Substitutions at an antibody interface with a KGK family protein

The target is a KGK family protein from Nostocales, possibly just one domain of it: MSSKFIPLVCDDDVILLQQDTFKISRLKELLSHDIGIKLSREVYNFQCKLSQGSVFNTFARASIGQECIALNEIQLHFIQNCQILRIGGKGWQEGKLKIQVSKSMGDLPIQVDLEFCPDKPDEPESFLDDIRKTISNNTIANTFT

The starting binder is an antibody Fv: VH: QVQLQESGPGLVKPSETLSLTCTVSGFSVGYYDLHWVRQAPGKGLEWLGVIYANGSTTYNTPFTSRLTISVDTSKNQFSLKLSSVTAADTAVYYCAREGNTYLQHWGQGTLVTVSS VL: EIVLTQSPDFQSVTPKEKVTITCRASQSIRKYLHWYQQKPDQSPKLLIKHASELQSGIPSRFSGSGSGTDFTLTINSLEAEDAATYYCQQGLGYPITFGQGTKLEIK

Here is the predicted structure of the unmutated complex.
């Protein structure tokens, strides 16, 4: 079973999110627009009656005790169930979509990258490997309560 | 209400330093990306540079050796210094506050003439 | 550097007519294209952001369209107050660049 996310670089591959399908290029465009708007929204301090920058720019500095440090970049990622249809592939594959969003102070627009991790590997793994992974995950989860 | 206003000398001698201040109200300079743009008489708009909320800067390539943009949070101001000016630097200078990749709020502009 | 080329450079227009101004980018700028209006002795005023989003307070006769490299500003019933110079600006990358401008006059 592959747990590795692989970049989606073919703009004409198609992804299914719930009931809607998108080309990769279109999905990137829509996500860039929506998340860009959210990060650019004004933060208004009602008690001071003063705008205190965009959501993104509120992260320009962090207060750590009595110190104030400059910050340069935000990175966010989101993971969603999806299906993908690759050009030249063998039909729909189920898996996880990772949406990676980054913005740094020296960038104008945000950057959006998409990755995919299939739920089933392209070739079967050994039966014993699957059993070991299942047992190990259950043991780890039970000890980390 | 968001406002920006440029100030500084309207006449600068060649080879000297052009120095302008943008005074703002309705927002704090330390929370925004703030730009300088100029316009030579009868010409188009030319972007000069930006100072980011974290204090770093990016300058347009022709100006990297001559341009300094800085911020003074205690006065709620940011400034432009352009060294070694010539007649080609005669322009109306604007300060502006960025939105999401666009310049939403502009100052009124101040004409700076470079002449002997 | 991303070059923006506007067309036309100048246009004399009759009131109430439809006006179309184009802006072409030297490479794809997706939807990061903005339009400004500048009247004589005034600062630029944001009209349209992100290719098609009308800025608050701008009359609905202004509209924008396009993506990638080709963009259009449309004034759907020209009024006398629309006589001005119009600029496009890309926001994809530094340096920020503007088109050369399109001057509209009233016949």
């Amino acid at each position: 079973m592959s747990s590795k996310f692989i970049p989606l670089v073919c703009d004409d591959d198609v992804i299914l999110l719930q009931q809607d399908t998108f080309k990769i290029s279109r999905l990137k465009e829509l996500l860039s627009h929506d998340i860009g708007i959210k990060l650019s929204r004004e933060v208004y301090n009602f008690q001071c009656k003063l705008s205190q920058g965009s959501v993104f720019n509120t992260f320009a500095r962090a207060s750590i005790g009595q110190e104030c440090i400059a910050l340069n970049e935000i990175q966010l990622h989101f993971i969603q169930n999806c299906q993908i249809l690759r050009i030249g592939g063998k039909g729909w594959q189920e898996g996880k979509l990772k949406i990676q969003v980054s913005k740094s102070m020296g960038d104008l627009p945000i950057q959006v990258d998409l990755e995919f991790c299939p739920d089933k590997p392209d070739e079967p793994e050994s039966f014993l490997d699957d059993i070991r992974k299942t047992i190990s995950n259950n043991t780890i989860a039970n000890t980390f309560t | 209400q968001v406002q920006l206003q440029e100030s500084g000398p309207g006449l600068v001698k060649p080879s000297e330093t052009l120095s302008l201040t943008c005074t703002v109200s309705g927002f704090s300079v330390g929370y925004y990306d703030l730009h300088w743009v100029r316009q030579a008489p009868g010409k188009g708009l030319e972007w000069l540079g930006v100072i980011y909320a974290n204090g770093s800067t990016t300058y347009n390539t022709p100006f990297t050796s001559r341009l300094t943009i800085s911020v003074d949070t205690s006065k709620n101001q940011f400034s432009l210094k352009l060294s070694s000016v010539t007649a080609a630097d005669t322009a109306v200078y604007y300060c502006a506050r960025e939105g999401n990749t666009y310049l939403q709020h502009w100052g009124q502009g101040t004409l700076v003439t470079v002449s002997s | 550097e991303i070059v923006l080329t506007q067309s036309p450079d100048f246009q004399s227009v009759t009131p109430k007519e439809k006006v179309t101004i184009t802006c072409r980018a030297s490479q794809s700028i997706r939807k990061y294209l903005h339009w400004y209006q500048q009247k004589p002795d005034q600062s630029p005023k944001l009209l349209i952001k992100h290719a098609s989003e009308l800025q608050s307070g701008i009359p609905s006769r202004f509209s924008g369209s396009g993506s990638g490299t080709d963009f259009t500003l449309t004034i759907n019933s020209l009024e006398a107050e629309d006589a001005a110079t119009y600029y496009c600006q890309q926001g994809l990358g530094y340096p920020i660049t503007f088109g050369q401008g399109t001057k509209l006059e009233i016949k």

Binder residues carry H: for the heavy chain or L: for the light chain, and target residues have no prefix. Numbering runs sequentially along each chain. All structures and binding effects described here are computed, and none has been measured.

In the starting model, CDR-H1 lies along target residues S51 to G53 and reaches E42, N57 and R61. CDR-H2 sits by A60, N72 and M105. CDR-H3 meets E42 and the helix carrying S40, and shares the G106 to P109 loop with the light chain. Each step is compared with the baseline, the best design so far.

Step 1 makes H:N100→H and L:L92→W, and predicted binding is about the same. The histidine in CDR-H3 keeps the asparagine's contact with S40 and adds G36. In CDR-L3, tryptophan rests on P109, which leucine only grazes. Meanwhile H:Y52 loses G106, perhaps offsetting these gains. Neither substitution is kept.

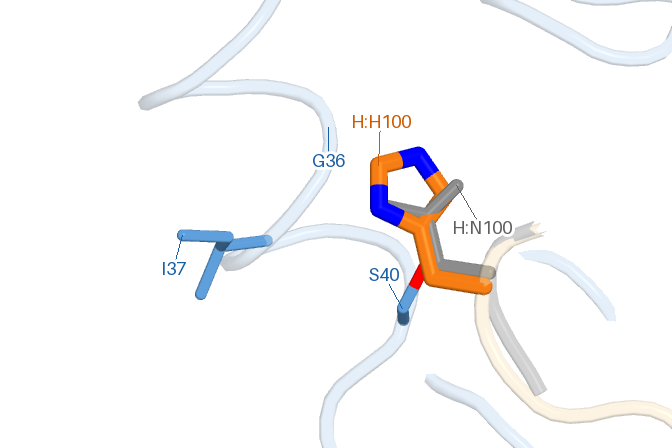
H:N100→H beside G36, I37 and S40, with the old side chain gray, the new one orange and target residues blue. The close-ups each come from a single predicted structure, whose polar contacts are dashed; the description keeps to bonds found in a majority of the models.

Step 2 pairs H:Y31→R with L:Y32→L and is predicted to bind much more weakly. In the baseline, H:Y31 lies against Q52 and hydrogen bonds to N57 through its backbone, while L:Y32 covers P109. The variant cannot be placed reliably, so lost aromatic packing is only a plausible explanation, and either substitution could be responsible.

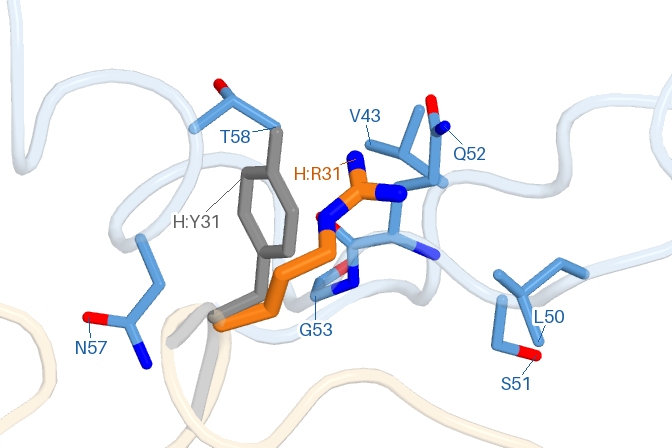
H:Y31→R overlaid on the baseline pose, near Q52, G53, N57 and T58.

Step 3, L:Y32→F with L:Y94→L, is strongly disfavored by the calculation. The original tyrosines contact the target loop, L:Y32 at P109 and L:Y94 at G106 and L108. One substitution removes just a hydroxyl and the other a whole ring, but no dependable pose shows what follows.

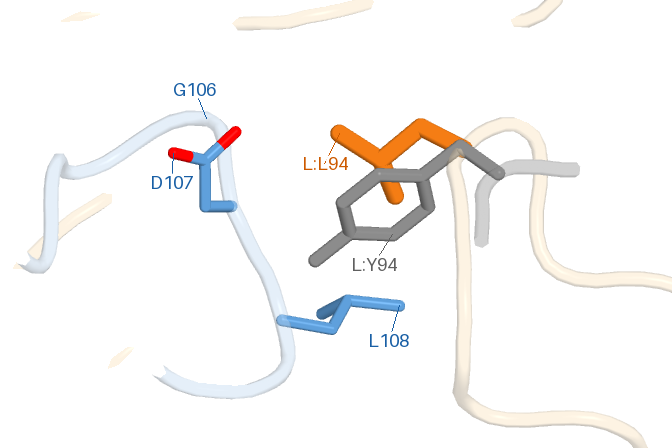
L:Y94→L with target residues G106, D107 and L108.

Step 4 tries H:R97→K alone, which is expected to hurt badly. This CDR-H3 arginine forms a salt bridge with E42. Lysine keeps the charge, yet the variant has no trustworthy pose, suggesting that arginine's reach or its forked hydrogen bonding group matters.

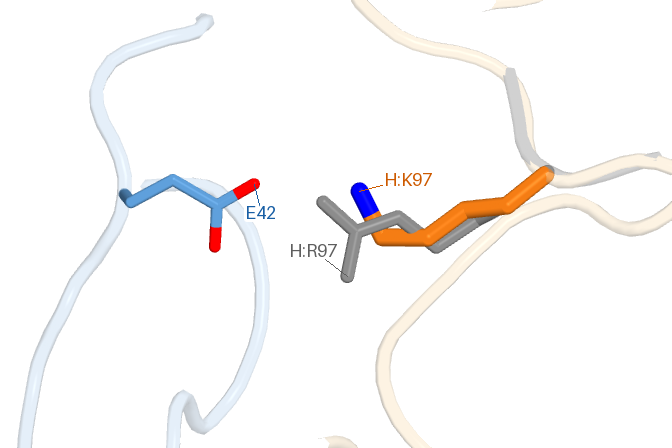
H:R97→K overlaid on the baseline pose, with E42.

Step 5 makes L:Y94→L by itself, and predicted binding is far weaker. The binding mode is uncertain, but this substitution is enough to produce a loss like that in step 3. A branched leucine probably cannot cover G106 and L108 as a broad ring does. The effect of L:Y32→F remains unknown.

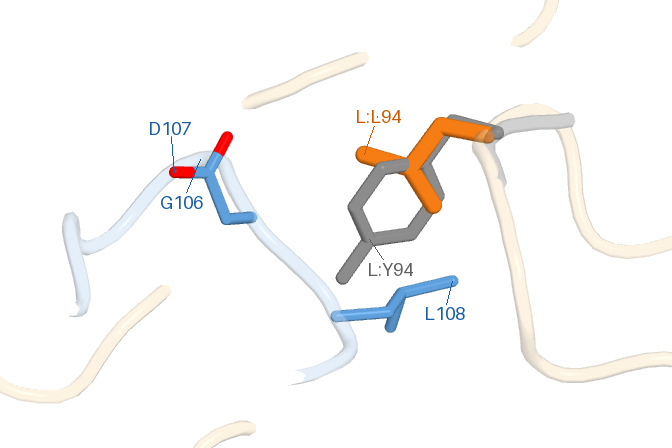
L:Y94→L beside G106, D107 and L108.

Step 6 combines L:E53→Y and L:G91→Y, and the calculation strongly disfavors the pair. In the baseline, L:E53 in CDR-L2 only brushes H33, and L:G91 in CDR-L3 brushes L108 and P109. There may be too little room for a tyrosine at one or both sites, though no reliable model confirms it.

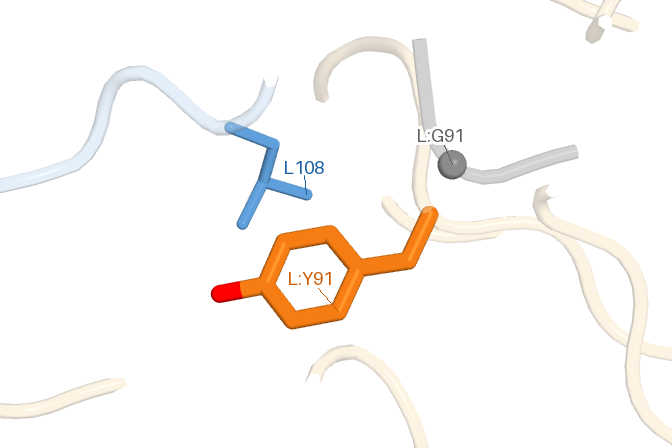
L:G91→Y next to target residue L108.

Step 7 makes H:N100→Y and is predicted to bind more tightly. Where asparagine meets only S40, tyrosine lies against G36, S40 and P109 and hydrogen bonds to the backbone of I110. The likely benefit is a side chain long enough to bridge the target's helix and loop. Elsewhere, L:Y32 gains a hydrogen bond to S32, and H:Y52 loses G106. This becomes the baseline.

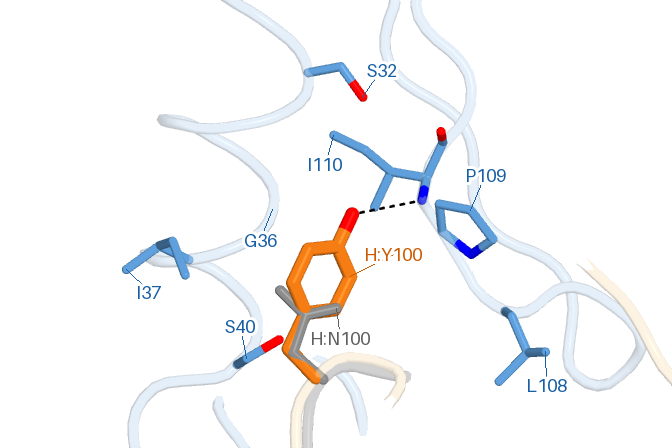
H:N100→Y among G36, I37, S40, P109 and I110.

Step 8 introduces H:D33→L and L:L92→M, which together are expected to hurt considerably. Both original residues make only glancing contact, H:D33 with N57 and L:L92 with L108 and P109. The variant has no convincing pose, and those faint contacts do not explain the loss.

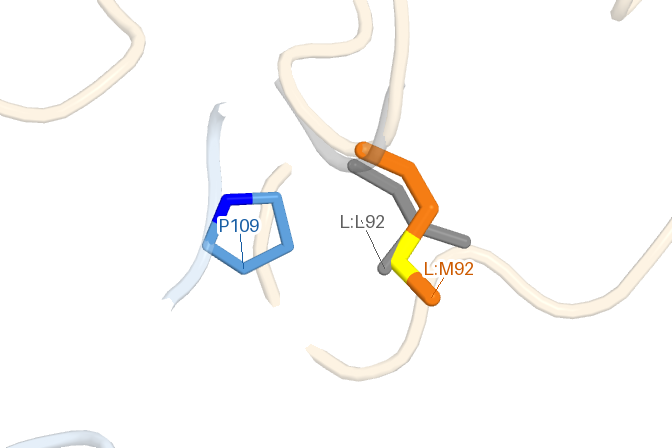
L:L92→M beside P109.

In step 9, H:N54→L is predicted to bind much more weakly. This CDR-H2 asparagine touches A60 and M105 and hydrogen bonds to N72 and the L71 backbone. Leucine's side chain cannot make those bonds, which is a likely cause, although its own placement is unresolved.

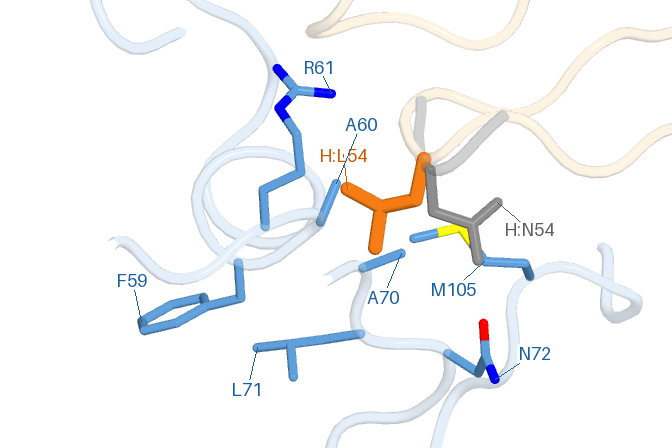
H:N54→L overlaid on the baseline pose, near A60, L71, N72 and M105.

Step 10, L:E53→R, is heavily disfavored by the calculation. In the current baseline, the glutamate hydrogen bonds to H33. Arginine replaces an acceptor with a longer, positively charged donor, which may suit the histidine poorly. The variant's pose is too uncertain to check this.

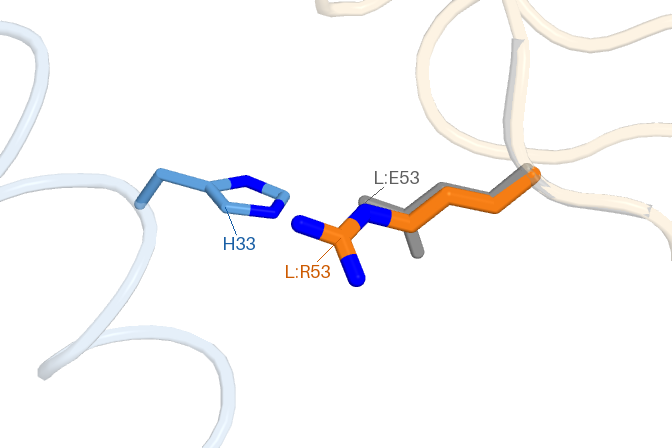
L:E53→R overlaid on the baseline pose, with H33.

Step 11 combines H:Y32→F and L:G93→K, and predicted binding tightens. H:Y32 hydrogen bonds to E42 and the backbones of S51 and G53. Phenylalanine gives up those bonds and the Q52 contact, and nestles against E42, S51 and G53. Nearby, H:Y31 gains T58 and R61. H:Y52 regains G106 but loses its bond to the M105 backbone, and H:N54 leaves A60.

L:K93 only skims L108, as the glycine does. The contacts therefore hint at better seating of CDR-H1, but neither substitution is tested alone. Both enter the baseline.

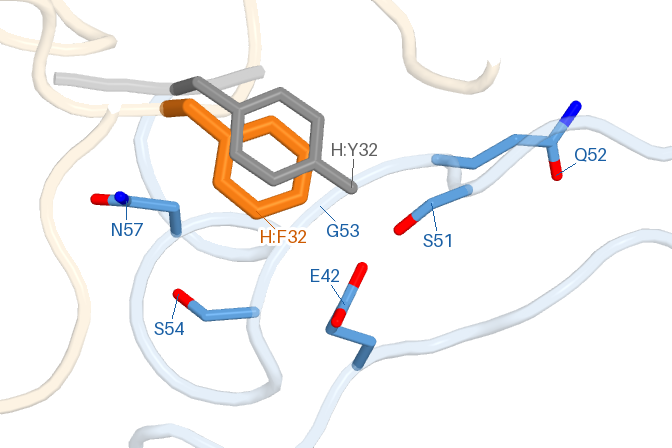
H:Y32→F with E42, S51, Q52 and G53.

Step 12 makes H:F32→Y and L:R30→L, and is predicted to bind more weakly. The restored tyrosine hydrogen bonds to S51 and the G53 backbone but no longer lies against E42, and H:Y31 loses G53, T58 and R61. Extra hydrogen bonds may not repay that lost packing. However, L:L30 also gives up arginine's charge and its slight contact with E29 and S32, so the cause is unsettled.

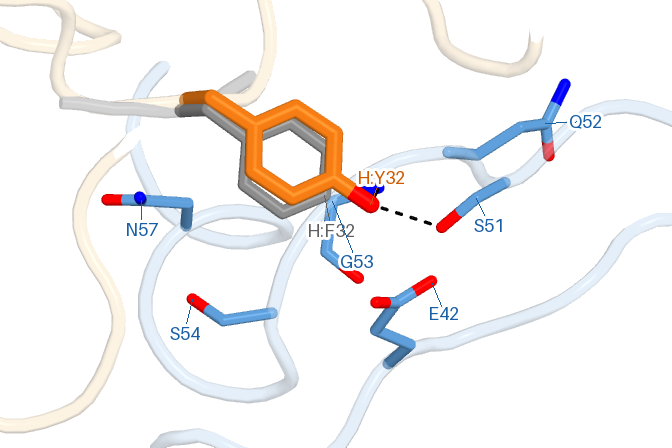
H:F32→Y with E42, S51, Q52 and G53.

Step 13 pairs H:G30→Q with H:Y100→L, and the combination is expected to hurt. Glutamine keeps the backbone hydrogen bond to R61 and adds packing there. Leucine holds G36 and S40 but loses I37, P109 and the bond to I110, so the broken bridge between helix and loop is the likelier cause. CDR-H1 contacts also shift: H:Y31 loses T58, and its backbone replaces H:D33 as the partner of N57.

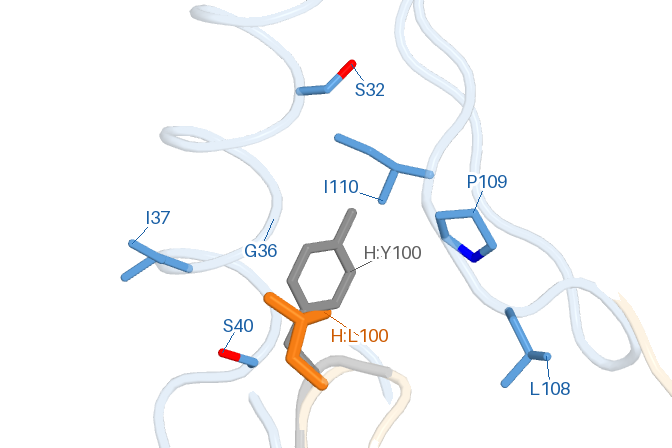
H:Y100→L among G36, I37, S40, P109 and I110.

Step 14 tries H:N54→L on the present baseline, and predicted binding is weaker. Leucine contacts A60, R61, A70 and M105, a broader patch than asparagine covers, but the N72 hydrogen bond disappears. The contacts at N57 and T58 shift as in step 13. Together with step 9, this suggests that added hydrophobic contact does not replace the amide's polar interaction.

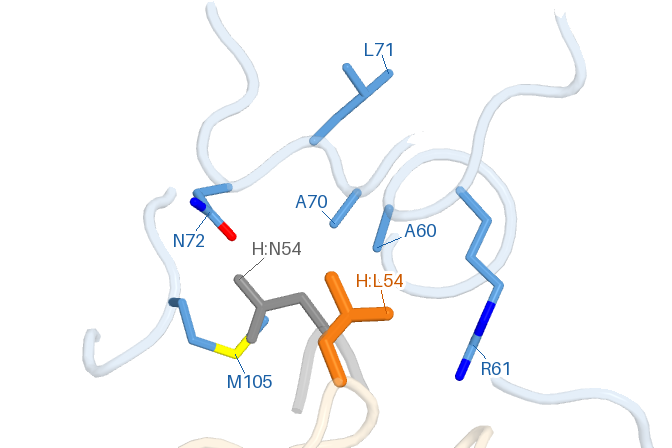
H:N54→L near A60, R61, A70, N72 and M105.

Step 15, L:Y94→W, leaves predicted binding essentially unchanged. Tryptophan stays on L108 and trades packing against G106 for a hydrogen bond to its backbone, while L:L92 gains P109. Unlike leucine, another large aromatic seems able to do this job. The baseline keeps tyrosine.

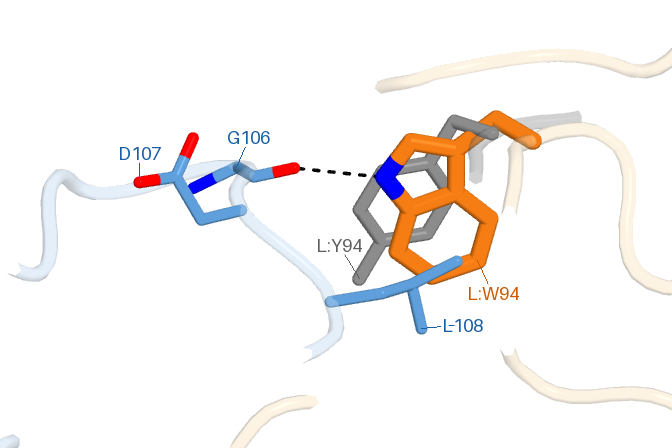
L:Y94→W beside G106, D107 and L108.

Step 16 makes H:R97→N and L:G91→L, and is predicted to bind far more weakly. The short, neutral asparagine loses the E42 salt bridge and finds no lasting partner on the target. H:F32 also leaves E42, and H:Y31 loses G53 and R61, although L:L91 gains packing against L108. The lost salt bridge fits step 4, but bulk at L:91 also features in step 6, so both may contribute.

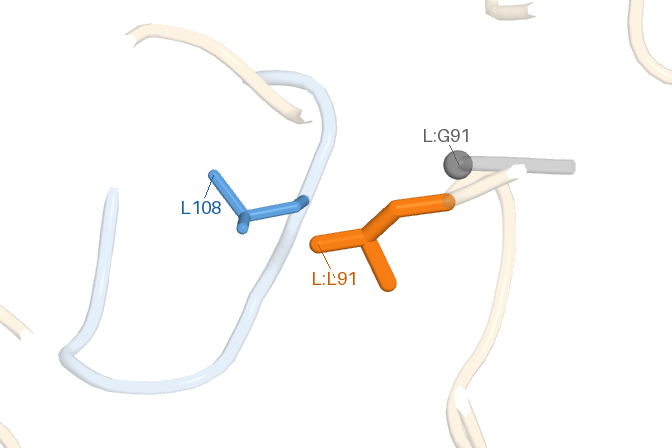
L:G91→L next to target residue L108.

Step 17 combines H:S28→T and H:G30→Q, and the calculation shows no clear preference. Threonine preserves the backbone-to-backbone hydrogen bond with S51, which needs no particular side chain. H:Q30 only grazes R61, without glycine's backbone bond. H:Y31 loses G53, T58 and R61 but gains a backbone bond to N57, and H:N54 regains A60. This tolerance of glutamine supports, without proving, H:Y100→L as the problem in step 13. Neither substitution is kept.

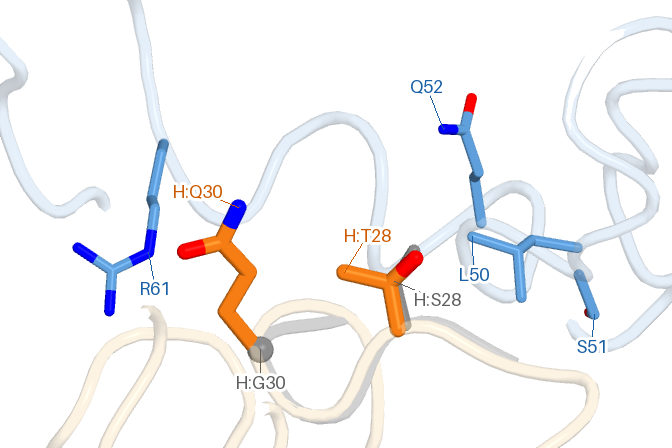
H:S28→T and H:G30→Q with L50, S51, Q52 and R61.

The best design overall comes from step 11 and carries H:N100→Y, H:Y32→F and L:G93→K. It is predicted to bind much more tightly than the start, with moderate confidence in the modelled interface. Its sequence is: VH: QVQLQESGPGLVKPSETLSLTCTVSGFSVGYFDLHWVRQAPGKGLEWLGVIYANGSTTYNTPFTSRLTISVDTSKNQFSLKLSSVTAADTAVYYCAREGYTYLQHWGQGTLVTVSS VL: EIVLTQSPDFQSVTPKEKVTITCRASQSIRKYLHWYQQKPDQSPKLLIKHASELQSGIPSRFSGSGSGTDFTLTINSLEAEDAATYYCQQGLKYPITFGQGTKLEIK

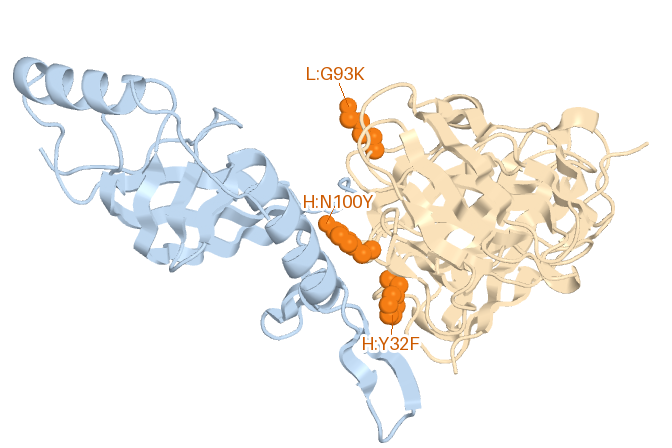
The whole final complex, with the target pale blue, the binder pale orange and side chains that differ from the start as orange spheres.

Against this target, the predictions favor aromatic packing supported by a few specific polar contacts. Tyrosine at H:100 spans the G36 to S40 helix and the loop at P109 and I110, and is the only improvement traced to a single substitution. L:94 calls for a large ring, tyrosine or tryptophan, over G106 and L108. H:Y31 and H:F32 cover the S51 to G53 stretch, with phenylalanine favored at least alongside L:K93. H:Y52, H:T101, L:Y32 and L:I96 complete the packing from M105 to P109.

The favored polar residues are arginine at H:97 for E42, asparagine at H:54 for N72, and glutamate at L:53 for H33. The calculations argue against lysine at H:97, leucine at H:54 or L:94, and charge reversal at L:53. Bulk at L:91, leucine at H:100 and replacement of H:Y31 or H:D33 also look risky, though that evidence comes only from paired substitutions.